User: Which surface of the target, the Burkholderiales flagellar protein FliT, does this nanobody cover?

FliT: MKTWTDDQLADYETALETIGNVIAIASRDIAEEREKSQPDARLIDELLELQKQLNCERRNLRIEDKTAVRKAIEIYGRIVRSGELN

Starting nanobody: QVQLVESGGGLVRPGGSLRLSCAASGSTSSIISMGWYRQAPGKQRELVARIFPLGNTDYADSVKGRFTISRDNAKNAVYLQMNSLKPEDTAVYYCNAETIGALGYDYWGQGTQVTVSS

Advisor: It covers a mostly helical face, where hydrophobic target residues such as V22, L50, I75, Y76 and I79 lie alongside the acidic D29, E46, E49 and E57. Numbering is sequential along each chain, with no antibody scheme. All structures and binding outcomes here are computed predictions, not measurements. Each step makes replacements in the reference, the best nanobody so far.

User: Would the I32D/D106S variant be a stronger or a weaker candidate for binding FliT?

Advisor: Far weaker, by prediction, with no reliable pose. Binder I32, in CDR1, rests against target L50 and I79, and putting a charge among those hydrocarbons is probably costly. Serine at 106, in CDR3, removes a negative charge near target E46, but its separate effect is unknown. The starting design remains the reference.

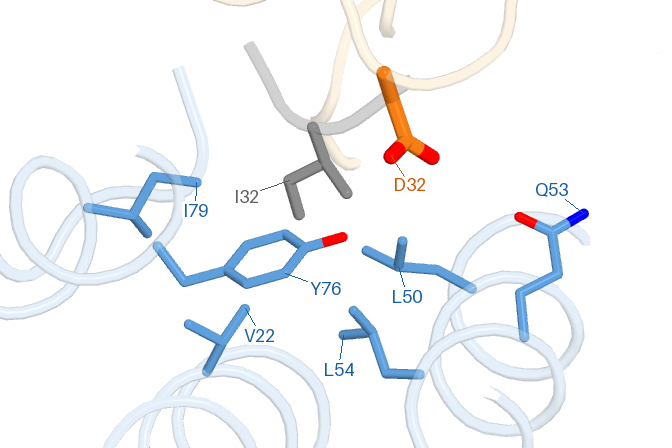
I32D near target L50 and I79, with the old side chain gray, the new one orange and target residues blue. Throughout, dashed lines are the polar contacts of just the one model drawn; only those that persist from model to model count as bonds in the text.

User: In which direction does L54M/Y105F push binding?

Advisor: Sharply downward in the prediction, and the complex becomes uncertain. Binder L54, in CDR2, nestles against target E57, K71, A72 and Y76, and its backbone hydrogen-bonds to E57. Binder Y105 has no steady contact, so the longer, unbranched methionine is the likelier cause, though the two are not separated.

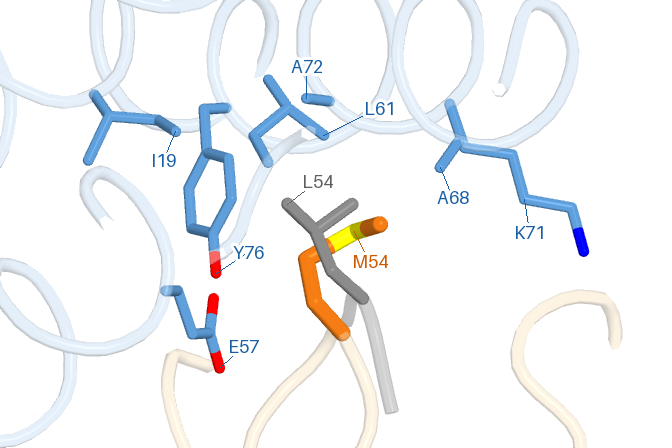
L54M among target E57, K71, A72 and Y76.

User: Is I31V/I32V/N56S predicted to bind more strongly?

Advisor: Yes, it appears to, and it becomes the reference. Binder V31 only grazes target I79, as isoleucine did. V32 keeps target L50 and I79 and adds target L54. In CDR2, S56 trades asparagine's hydrogen bond to target Q53 for one to E57, keeping the backbone bond there. Binder F52 also gains target L54, and binder Y105 reaches target D29 and L47. Smaller side chains may allow closer seating, but no one replacement can be credited.

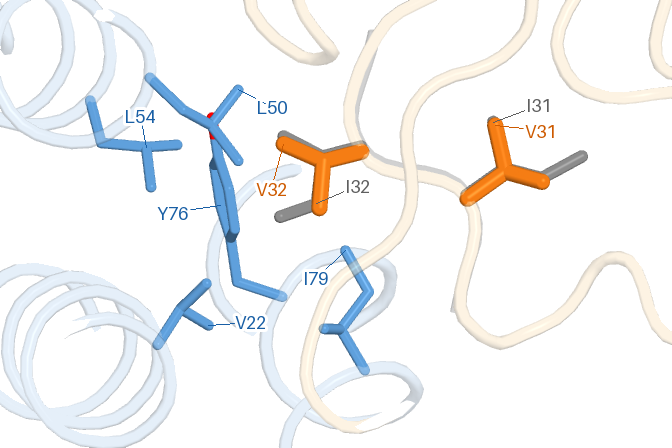
I32V and I31V beside target L50, L54 and I79.

User: Does F52W/S56A make a stronger or a weaker candidate?

Advisor: A much weaker one is predicted. In CDR2, tryptophan still meets target L50, Q53 and E57 but loses target L54, perhaps being too bulky to seat well. Alanine lacks serine's hydroxyl, and both side-chain and backbone hydrogen bonds from binder position 56 to target E57 disappear. Binder Y105 also loses target D29 and L47. Either replacement could be responsible.

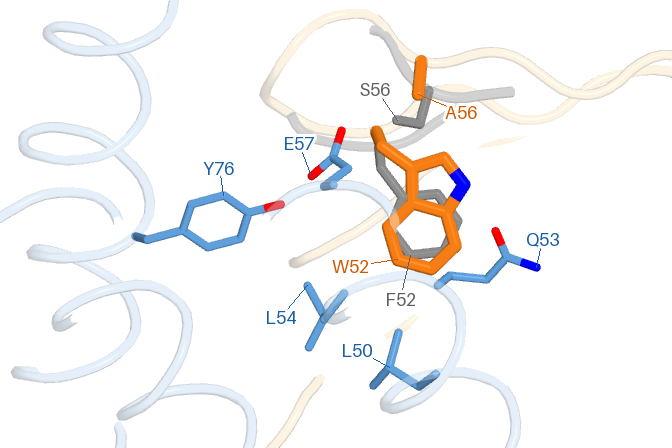
F52W and S56A with target L50, Q53, L54 and E57.

User: Which way does V31P move binding?

Advisor: Downward, as modelled, and the pose shifts. Proline touches target I75, Y76 and I79, where valine only brushed I79. Binder S33 and S56 gain hydrogen bonds to target Q53 and N60, respectively, and binder I100 reaches target L50. However, binder V32 leaves target L50 and I79, and binder S29 leaves target R78. The new contacts apparently do not repay those losses.

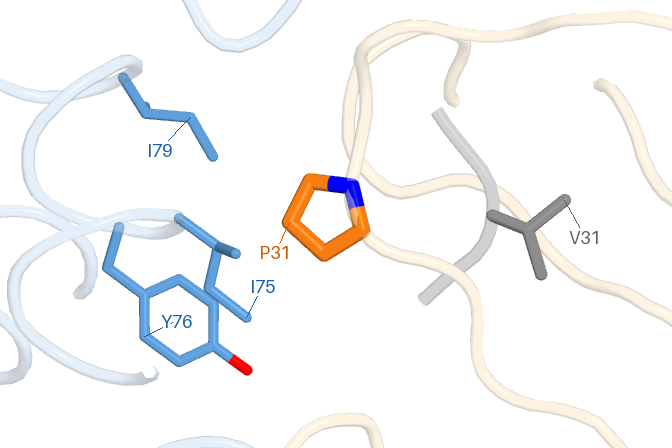
V31P near target I75, Y76 and I79, with the old binder laid onto the new pose.

User: Is L54V/G55I expected to bind more strongly?

Advisor: No, it is expected to bind far more weakly, with no dependable placement. Binder L54 and G55 both hydrogen-bond through their backbones to target E57. Valine shortens the reach toward target A72 and Y76, while isoleucine restricts a backbone that glycine left flexible. Either could upset this CDR2 turn.

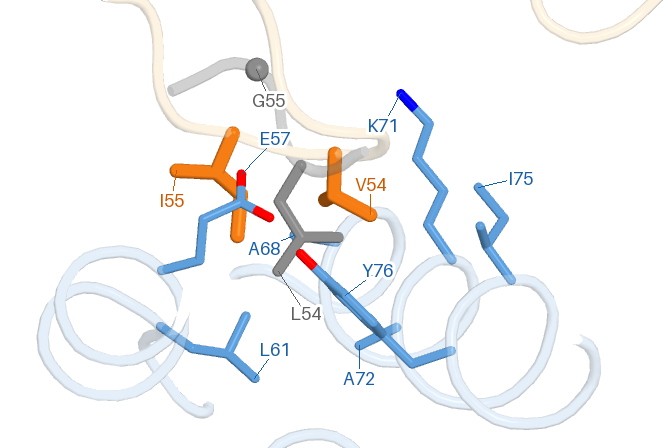
L54V and G55I near target E57, A72 and Y76, laid onto the earlier pose.

User: Would G55Q/G101A be a stronger or a weaker candidate?

Advisor: Much weaker, the prediction suggests. Binder Q55 keeps the backbone hydrogen bond to target E57, and A101, in CDR3, keeps the one to target D29. Binder S29 loses target R78 and binder Y105 loses target L47, but that hardly explains so large a drop. Replacing either glycine may strain its loop.

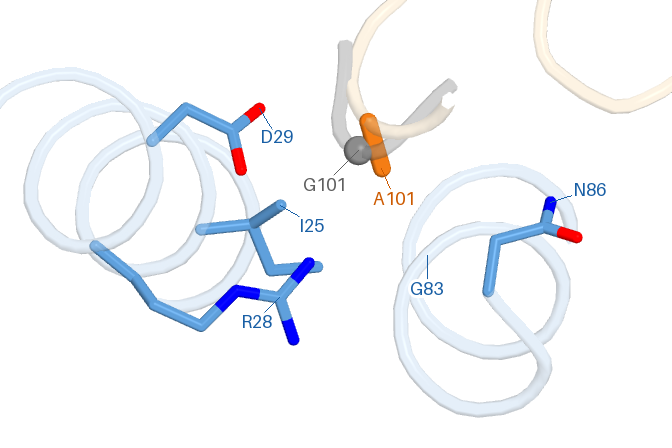
G101A near target I25, R28 and D29.

User: In which direction does S29F/S33T/P53V push binding?

Advisor: Steeply downward by prediction, leaving the pose unresolved. In the reference, binder S29 lies against target R78, S33 skims target L50, and P53 sits on target I75 and Y76. Valine gives up the proline ring that may shape CDR2, though added bulk at either CDR1 position could also matter.

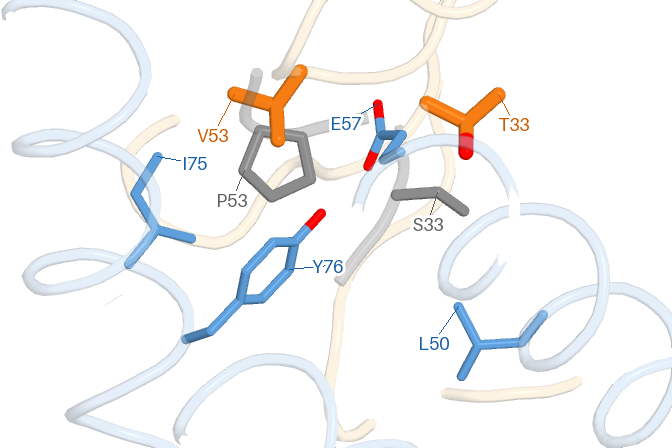
P53V and S33T with target L50, I75 and Y76.

User: Is L54Y predicted to bind more strongly?

Advisor: No, it appears far weaker and finds no convincing pose. This replacement stands alone, so binder position 54 is itself sensitive. The space among target E57, K71, A72 and Y76 seems to suit leucine's shape, and a long, flat tyrosine probably cannot fit while preserving the backbone bond to E57.

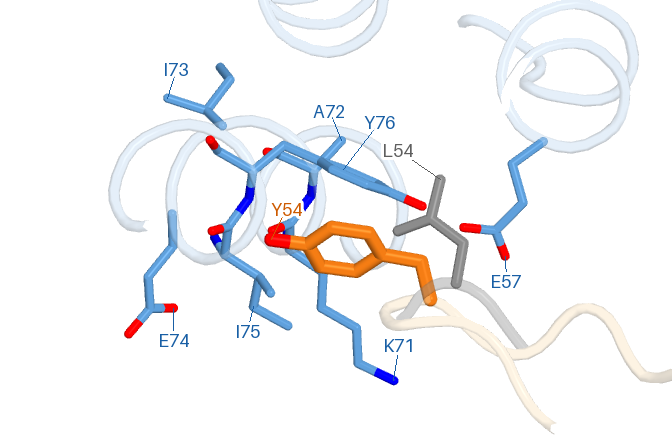
L54Y among target E57, K71, A72 and Y76, laid onto the earlier pose.

User: Is V32S/G55N/S56Y a stronger or a weaker candidate?

Advisor: A far weaker one in the model, without a settled pose. Serine takes away binder V32's hydrophobic contact surface for target L50, L54 and I79. Asparagine and tyrosine meanwhile enlarge two small residues that hydrogen-bond to target E57. Any of the three might account for it.

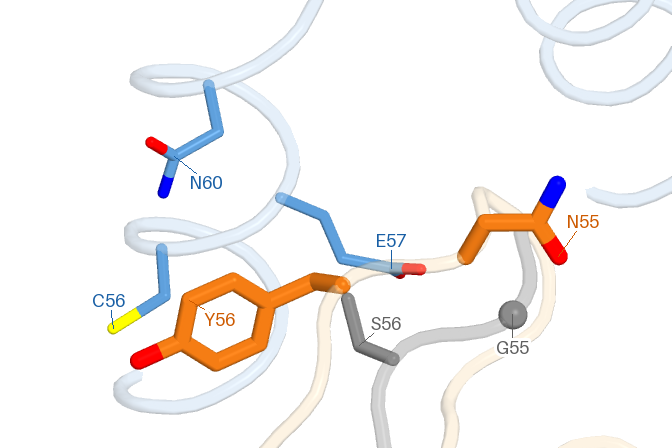
S56Y and G55N near target C56, E57 and N60.

User: Which way does V32P/D58S move binding?

Advisor: Strongly downward, by prediction, with no trustworthy pose. Serine at 58, in CDR2, removes a negative charge near target E49, which ought to ease repulsion. Proline is the more natural suspect, since it could bend CDR1 away from target L50, L54 and I79, but this pair cannot establish that.

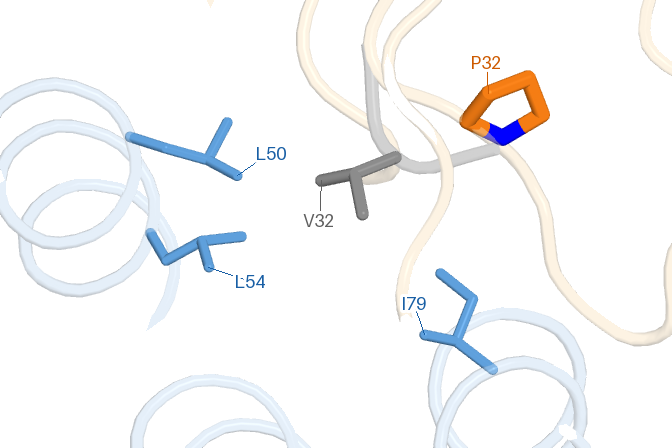
V32P beside target L50, L54 and I79, laid onto the earlier pose.

User: Is S30I/Y105I/D106N expected to bind more strongly?

Advisor: No, much weaker binding is expected, and the placement is uncertain. Binder S30 lightly touches target I79 and S82, so isoleucine may crowd that edge. Binder Y105 loses the ring that lies against target D29, L43 and L47. Asparagine neutralizes binder position 106 near target E46, but any benefit is hidden. The cause remains open.

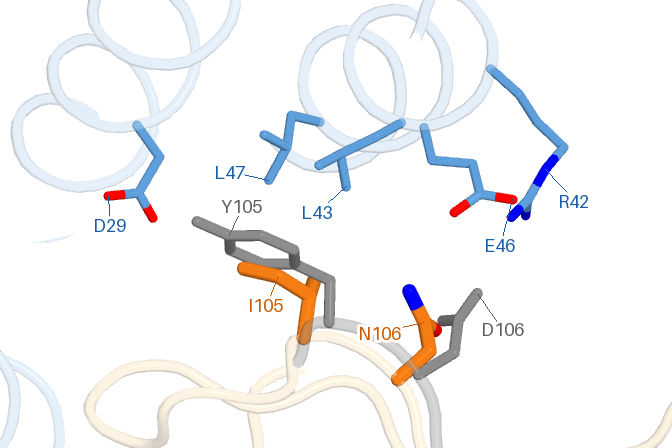
Y105I and D106N near target D29, L43, E46 and L47, laid onto the earlier pose.

User: Would S30A/L54N/S56K be a stronger or a weaker candidate?

Advisor: Far weaker, the model suggests, with no clear pose. Alanine changes a marginal contact with target I79 and S82. Asparagine puts a polar group where binder L54 meets target A72 and Y76. Lysine could attract target E57, but replaces a short serine already bonded to it. Losing leucine is a plausible cause, though not isolated here.

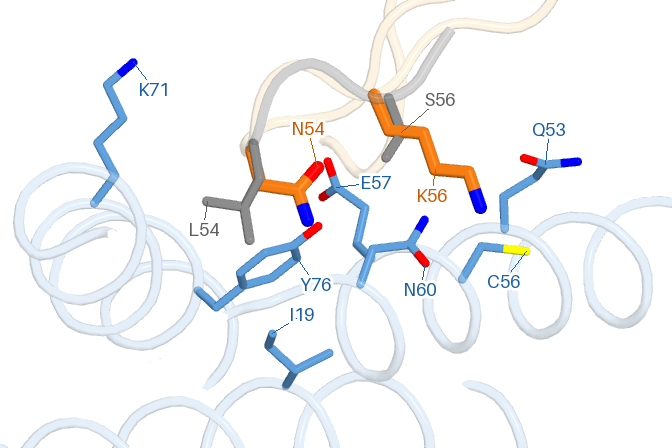
L54N and S56K near target E57, K71 and Y76, laid onto the earlier pose.

User: In which direction does P53L push binding?

Advisor: Far downward in the prediction, with no reliable arrangement of the complex. Leucine is hydrophobic too, so that property alone seems insufficient against target I75 and Y76. Binder P53 probably supplies both a compact contact and a constrained backbone, positioning the following CDR2 residues at target E57.

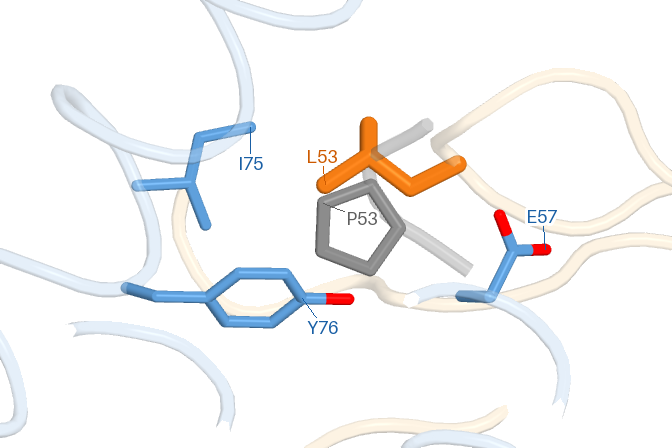
P53L beside target E57, I75 and Y76.

User: Is S29H/D106A predicted to bind more strongly?

Advisor: Yes, it appears stronger, and both replacements enter the reference. Binder H29 lies against target R78, as serine did, but offers a broader surface. A106 has no steady contact and removes the negative charge near target E46. Relieved repulsion is a reasonable explanation, although the two effects are not separated.

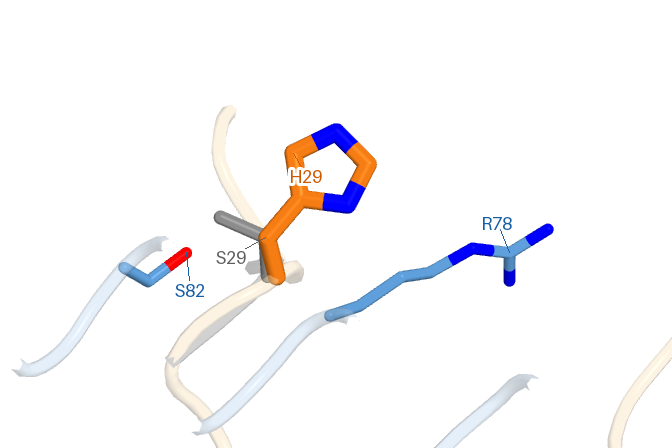
S29H near target R78 and S82.

User: Does F52M make a stronger or a weaker candidate?

Advisor: A stronger one, by prediction, and it becomes the reference. Methionine touches the same target residues as phenylalanine: L50, Q53, L54 and E57. Elsewhere, binder H29 gains a hydrogen bond to target R78. A flexible chain may fit this helix better than a rigid ring, which is consistent with the earlier tryptophan result, though the contacts alone do not show it.

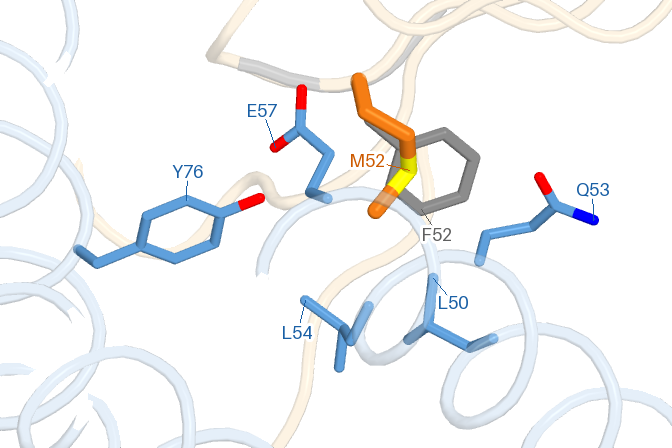
F52M against target L50, Q53, L54 and E57.

User: Which way does H29S/V31I/Y105G move binding?

Advisor: Nowhere much; predicted binding stays about level, and the reference is kept. Binder S29 retains contact with target R78 but loses the hydrogen bond, I31 grazes target I79 as valine did, and G105 gives up tyrosine's contact with target L43. Those lost contacts seem dispensable here, unless the replacements offset one another.

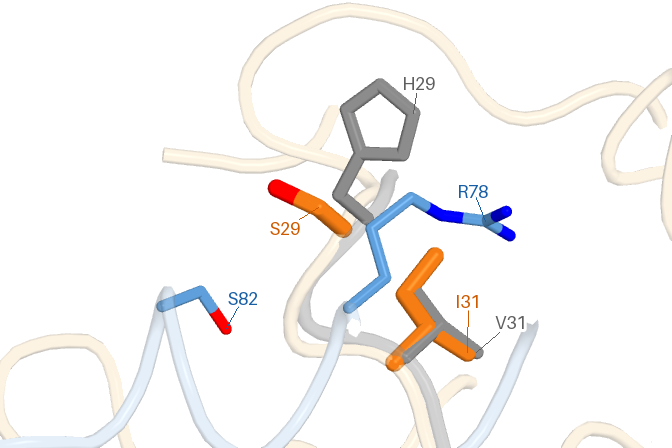
H29S and V31I, with target R78 and S82.

User: Which design comes out best overall?

Advisor: The one carrying S29H/I31V/I32V/F52M/N56S/D106A. It is predicted to bind far more strongly than the start, with a confidently modelled interface.

Final nanobody: QVQLVESGGGLVRPGGSLRLSCAASGSTHSVVSMGWYRQAPGKQRELVARIMPLGSTDYADSVKGRFTISRDNAKNAVYLQMNSLKPEDTAVYYCNAETIGALGYAYWGQGTQVTVSS

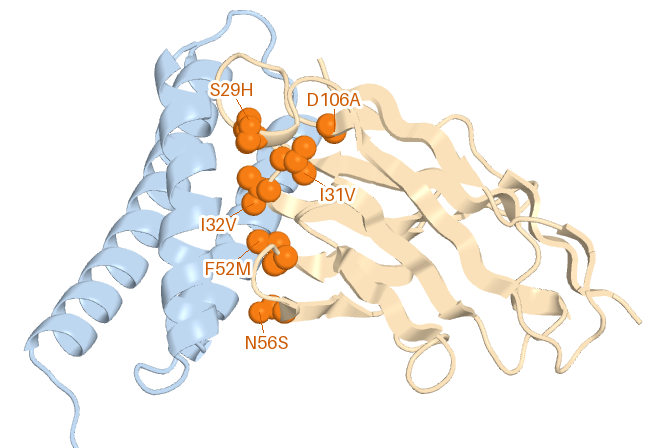
The final complex, with FliT pale blue, the nanobody pale orange and side chains that differ from the start as orange spheres.

User: What does this target want from a binder?

Advisor: The predictions favor a closely fitted CDR2. That means flexible, hydrophobic methionine at binder position 52 against target L50 and L54, proline at 53 against target I75 and Y76, and leucine at 54 beside target A72 and Y76. Glycine at 55 and serine at 56 complete the hydrogen bonding to target E57. In CDR1, they favor a compact hydrophobic residue at 32, such as valine, facing target L50, L54 and I79.

Binder R50's salt bridge to target E49 and binder I100's contact with target V22 are present in both the starting and final designs, but neither position is varied. Binder G101 bonds to target D29, and an uncharged residue at binder 106 may help near target E46. Binder positions 29 and 105 look more forgiving.

The clearest things to avoid are leucine at binder 53, tyrosine at 54 and, less severely, proline at 31. Polar residues or proline at 32, tryptophan at 52, other substitutes at 53 or 54 and loss of glycine at 55 or 101 also accompany large predicted drops, though only in combination with other replacements.